# Mutating a minibinder against a bacterial HTH cro/C1-type protein

The target was a bacterial HTH cro/C1-type domain-containing protein.

Target sequence: MIRCHLARLMGERKMKISDVLRETGLSRNTVTLMYKESAQKIDIEALDKLCRLFECEVADMLEFTDVQG

Starting binder sequence: SNPNVVAFGNAVNSFKELGEERIRQGRLLGAARKTLNFVIRQVDGYTARQQAAGALSAQDEQDLADMRRMLDELDRKLTAAEARQQ

All structures and binding effects here were predicted by a model, and experiments might show something different.

## Helix 2 and the target's C-terminal strand

The first mutant, Gln42Phe, replaced a glutamine in the binder's helix 2 that lay against target Phe64. Compared with the starting design, which served as the first reference, it was predicted to bind far more loosely. No reliable bound structure emerged, but a second bulky ring may have been too much to fit beside Phe64.

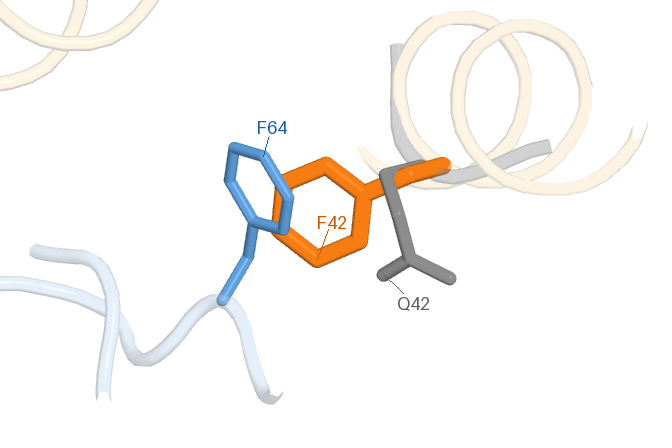
Gln42Phe laid onto the reference pose, with the old side chain in gray, the new one in orange and target Phe64 in blue. Here and below, any dashes link polar atoms that lie close in one sampled model; the text goes by what most predictions agree on, which may be fewer bonds.

Phe38Ser removed a helix 2 ring that touched target Val58, Ala59, Leu62 and Phe64. The computed effect was a far looser hold on the target. The binder could not be placed with confidence, probably because a small polar serine left this hydrophobic patch uncovered.

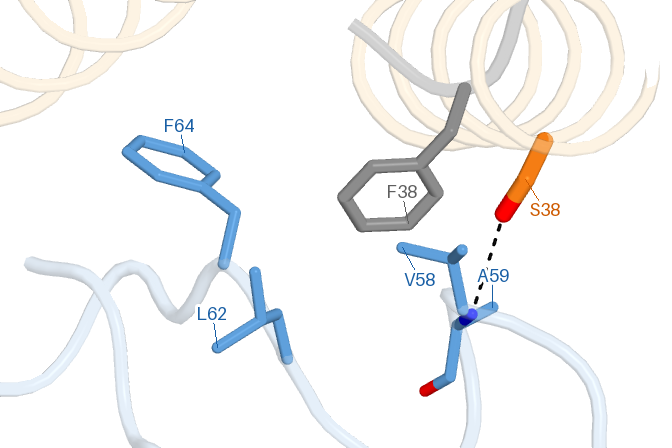
Phe38Ser beside target Val58, Ala59, Leu62 and Phe64.

The next mutant paired Phe38Trp, over the same patch, with Arg22Phe, which replaced a helix 1 arginine salt-bridged to target Glu45. Together they raised the predicted affinity, and the double mutant became the reference. Binder Phe22 met target Ile44, while Trp38 kept Val58, Ala59 and Leu62 and exchanged Phe64 for Ile2 and Glu63.

Elsewhere, binder Asn4 and Tyr46 picked up target Phe64 and binder Thr35 reached Ile44, while binder Ala11 lost Phe64 and binder Phe15 lost Ile42. Broader burial of nonpolar surface was a plausible cause of the gain, though neither mutation was tested alone.

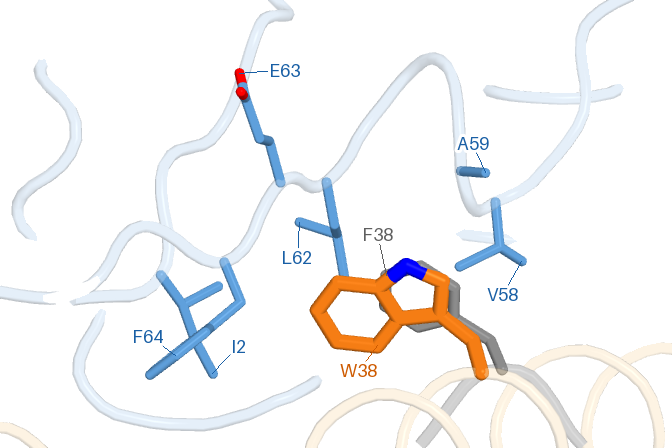
Phe38Trp among target Ile2, Val58, Ala59, Leu62, Glu63 and Phe64.

Phe15Trp enlarged a helix 1 ring resting on target Ile44, and in the same mutant Tyr46Phe took the hydroxyl from a helix 2 residue touching target Phe64 and Asp66. In silico, the pair looked like a downgrade. Trp15 still met Ile44, but Phe46 only grazed its two partners. Either the added bulk or the missing hydroxyl could have been responsible.

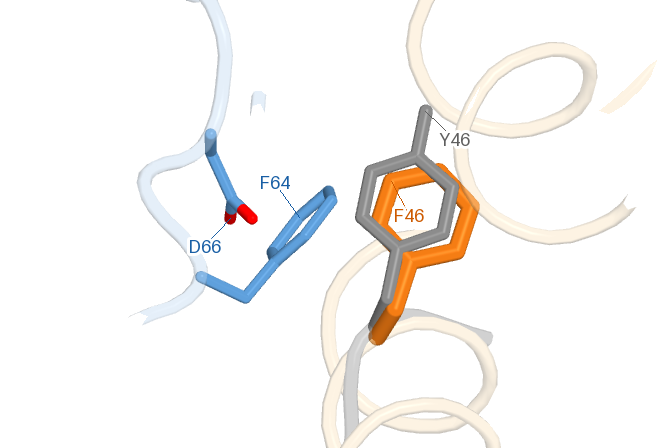
Tyr46Phe next to target Phe64 and Asp66.

Gln42Asn shortened the binder's amide side chain on target Phe64 by one methylene. Set against the reference, it gave roughly equivalent predicted binding, and Gln42 stayed. Asparagine still reached the ring, suggesting that a shorter neutral amide could do the same job.

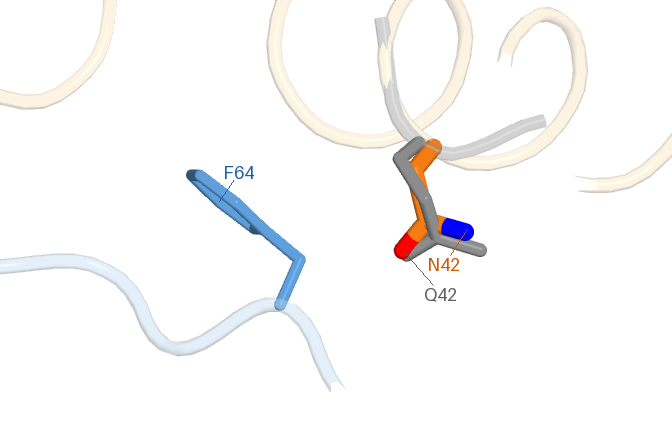
Gln42Asn against target Phe64.

## The start of helix 2 and the target helix around Ile44

Ala32Val added two methyl groups to a binder residue that only brushed target Ile44. This raised the modelled affinity, and the mutation was carried forward. Val32 now sat firmly against Ile44, probably filling space that alanine had left open.

Binder Arg27 also formed a salt bridge with target Glu45, and binder Thr35 met target Leu47. Binder Asn4 lost target Phe64, while target Ile42 lost its contact with binder Ala11 and its backbone hydrogen bond with binder Ser14.

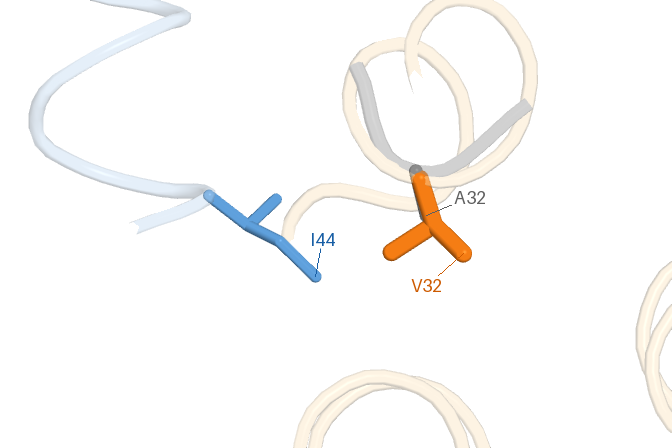
Ala32Val facing target Ile44.

One residue earlier, Ala31Leu enlarged a binder alanine that lay against target Asp48. The predicted hold on the target became far looser. Leu31 touched target Ile44 and Leu47 as well as Asp48, and binder Lys34 gained a salt bridge to target Glu57, though binder Thr35 lost Leu47. The added contacts did not explain the result; perhaps leucine wedged apart helices that needed to sit close.

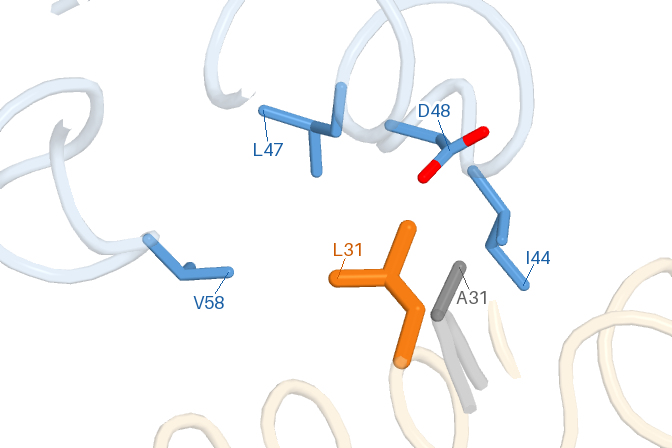
Ala31Leu with target Ile44, Leu47, Asp48 and Val58.

## Around target Phe64 and the neighbouring surface

Tyr46Phe was then made alone, in a reference where the binder's tyrosine rested on target Asp66. Computationally it looked like a wash, and the tyrosine was retained. Phe46 again made only glancing contact with target Phe64 and Asp66. The hydroxyl thus seemed dispensable, which pointed to Phe15Trp as the likelier cause of the earlier loss, although the background had changed.

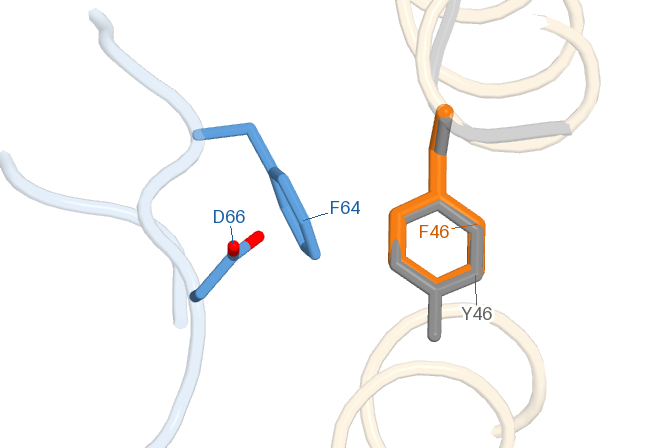
Tyr46Phe beside target Phe64 and Asp66.

In helix 1, Phe8Leu put an aliphatic side chain in place of a ring that leaned on target Phe64. Relative to the reference, it produced tighter predicted binding, and it was kept. Leu8 still touched Phe64. Contacts from binder Trp38 to target Ile2 and from binder Tyr46 to Phe64 reappeared, while binder Thr35 lost target Leu47. The smaller leucine may have let the surrounding residues settle more comfortably.

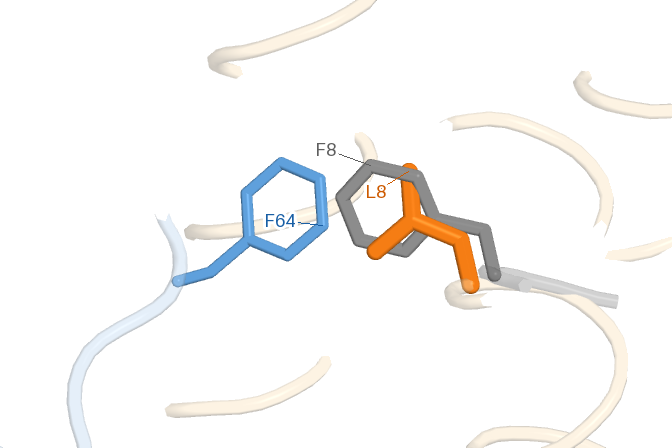
Phe8Leu against target Phe64.

Lys34Arg altered a helix 2 residue that scarcely reached target Val58. The modelled hold was neither appreciably tighter nor looser, so Lys34 remained. Arg34 formed a salt bridge with target Asp48 but also came close to target Arg52, and the attraction and repulsion may have cancelled.

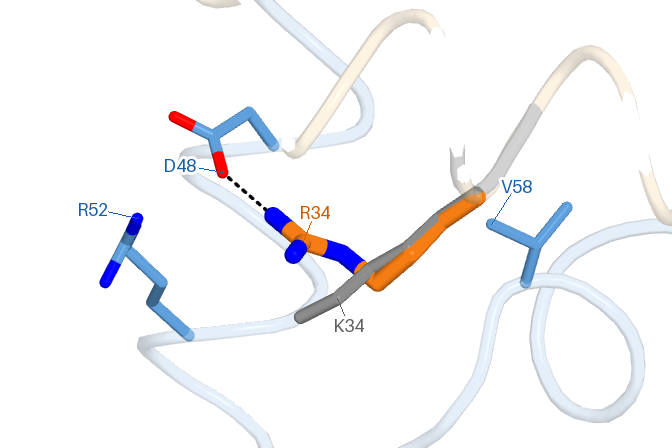
Lys34Arg near target Asp48, Arg52 and Val58.

Further along helix 2, Arg49His replaced the binder's salt-bridge partner for target Asp66. It lowered the predicted affinity. His49 made no lasting contact with the target, although binder Phe15 regained target Ile42. Shorter and mostly uncharged at neutral pH, histidine was presumably unable to maintain the ion pair.

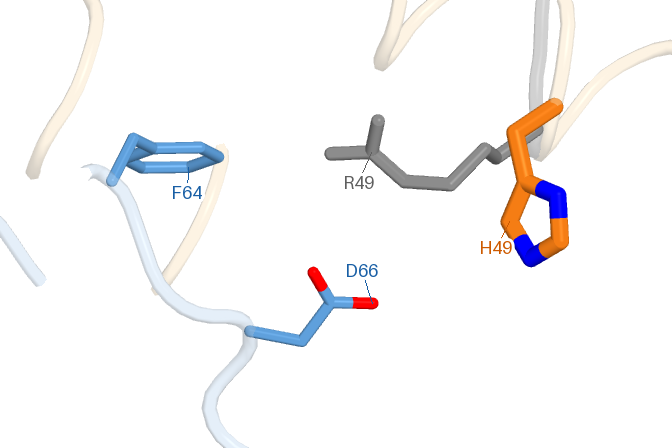
Arg49His near target Phe64 and Asp66.

Trp38Met exchanged the binder's indole, which spanned target Ile2, Val58, Ala59, Leu62 and Glu63, for a flexible thioether. In the calculation this looked like a large downgrade, and no dependable binding mode was found. Taken with the serine mutant, it suggested that the patch needed a broad aromatic face and that hydrophobicity alone was insufficient.

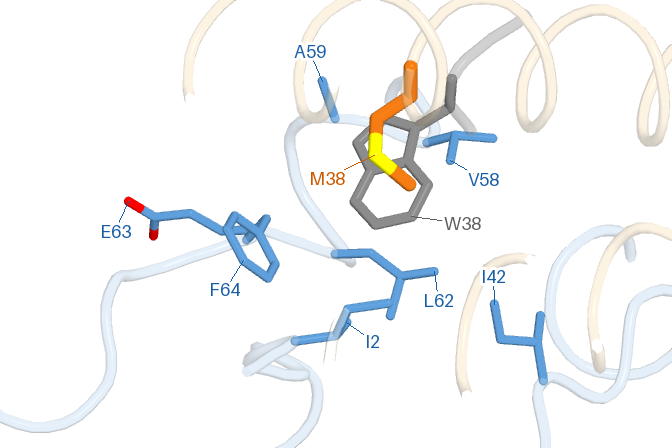
Trp38Met among target Ile2, Ile42, Val58, Ala59, Leu62, Glu63 and Phe64.

## Helix 1, the connecting loop and the length of helix 2

Leu18Phe enlarged a helix 1 residue that lightly touched target Ile42 and Ile44. Predicted binding was about equivalent to that of the reference, which stayed unchanged. Phe18 lay against target Lys41, binder Glu17 formed a salt bridge with that lysine, and binder Ser14 recovered its hydrogen bond to the Ile42 backbone. Loss of the bridge between binder Arg27 and target Glu45 may have offset these gains.

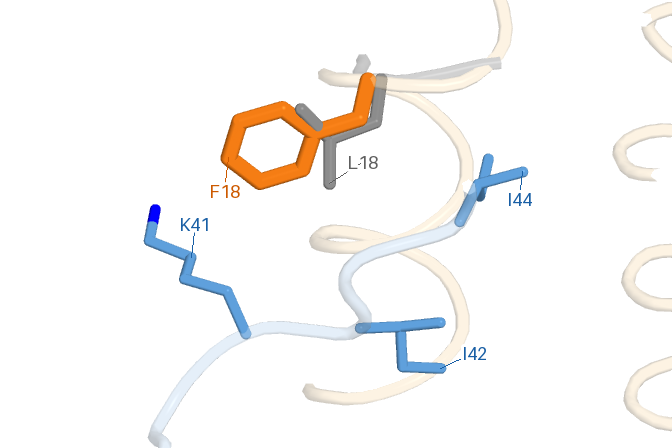
Leu18Phe beside target Lys41, Ile42 and Ile44.

Leu28His and Arg49Tyr came together, replacing a binder loop leucine that rested on target Glu45 and the arginine paired with target Asp66. Their expected effect was a far looser hold. The complex was too uncertain for new contacts to be read. Losing the charge at position 49 probably contributed, as with histidine, but the two mutations could not be separated.

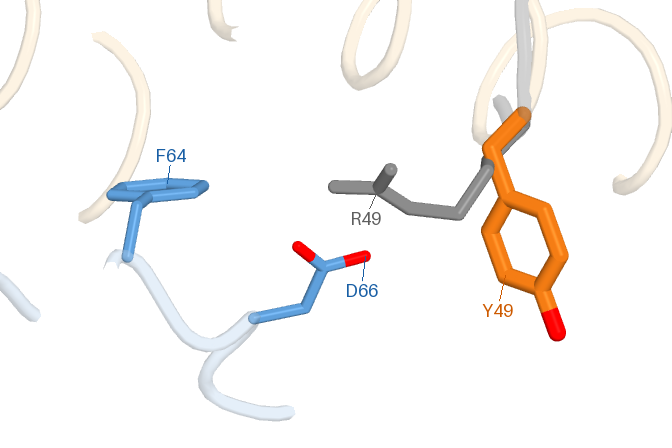
Arg49Tyr laid onto the reference pose, near target Phe64 and Asp66.

Another double mutant combined Val39Met, at a helix 2 position skimming target Ile42, with Arg49Lys, at the salt bridge to target Asp66. The pair lowered the computed affinity. Met39 still hardly touched Ile42 and Lys49 preserved the bridge, so the contacts offered no explanation. Lysine may have paired less well than arginine, or methionine may have fitted poorly.

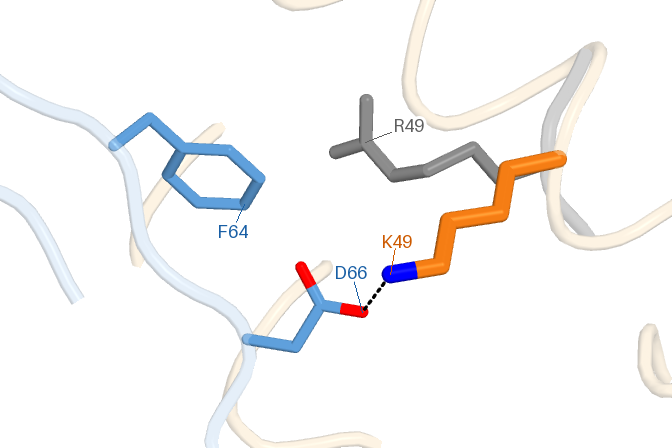
Arg49Lys alongside target Phe64 and Asp66.

Gln42Lys put a positive charge where the binder's glutamine met target Phe64. Checked in silico, it came out as a downgrade, even though Lys42 still lay against the ring. Partly burying a charge was a likely cost. Along with the phenylalanine and asparagine mutants, this suggested a site suited to modest, neutral side chains.

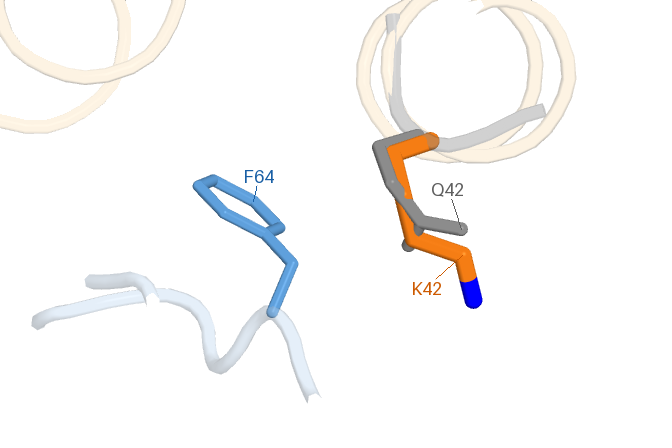
Gln42Lys next to target Phe64.

Phe22Lys returned a positive charge to the helix 1 position whose ring covered target Ile44. Compared with the reference, it gave much the same predicted binding, and Phe22 stayed. Lys22 only brushed Ile44, and binder Arg27 lost its bridge to target Glu45. This tolerance hinted that Phe38Trp had mattered more than Arg22Phe in their joint gain, without proving it.

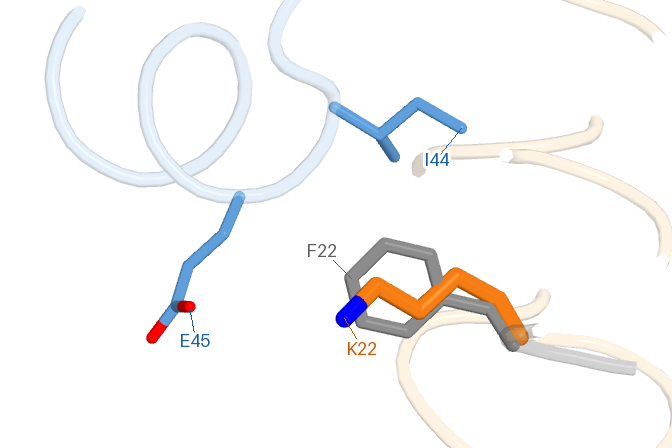
Phe22Lys near target Ile44 and Glu45.

## The interface as a whole

The best design carried Phe8Leu, Arg22Phe, Ala32Val and Phe38Trp. It ranked far above the start in predicted binding, and its interface was modelled with confidence.

Final binder sequence: SNPNVVALGNAVNSFKELGEEFIRQGRLLGAVRKTLNWVIRQVDGYTARQQAAGALSAQDEQDLADMRRMLDELDRKLTAAEARQQ

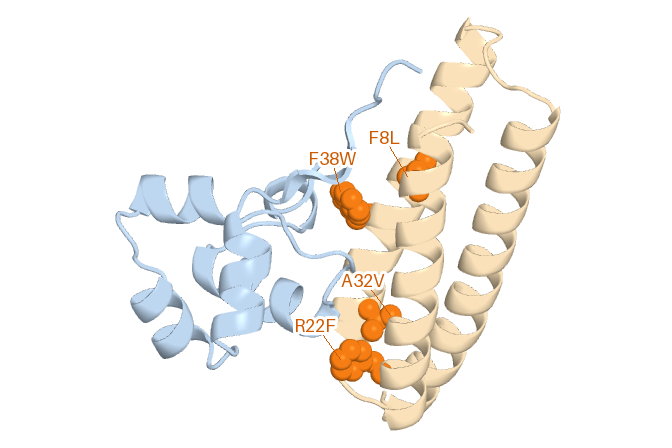
The final complex, with the target in pale blue, the binder in pale orange and the side chains that differ from the start as orange spheres.

The predictions favored a large aromatic residue at binder position 38, where tryptophan covered target Ile2, Val58, Ala59, Leu62 and Glu63. Around target Phe64, they favored leucine over phenylalanine at binder position 8 and a neutral amide at 42, and accepted tyrosine or phenylalanine at 46. Binder Asn4, never varied, also touched Phe64 and hydrogen-bonded to the backbone of target Val67.

Target Ile44 was best served by a nonpolar cluster of binder Val32, Phe15 and Phe22, though position 22 tolerated lysine. Nearby, binder Ala31 sat against target Asp48, and binder Arg27 and Leu28 met target Glu45. Arginine was the favored residue at binder position 49, opposite target Asp66, since every mutant that replaced it ranked lower.

The predictions argued against serine or methionine at binder position 38, added bulk at 31, and a ring or positive charge at 42. Extra contacts alone were a poor guide, as those made by Phe18, Leu31 and Arg34 in the binder brought no predicted gain.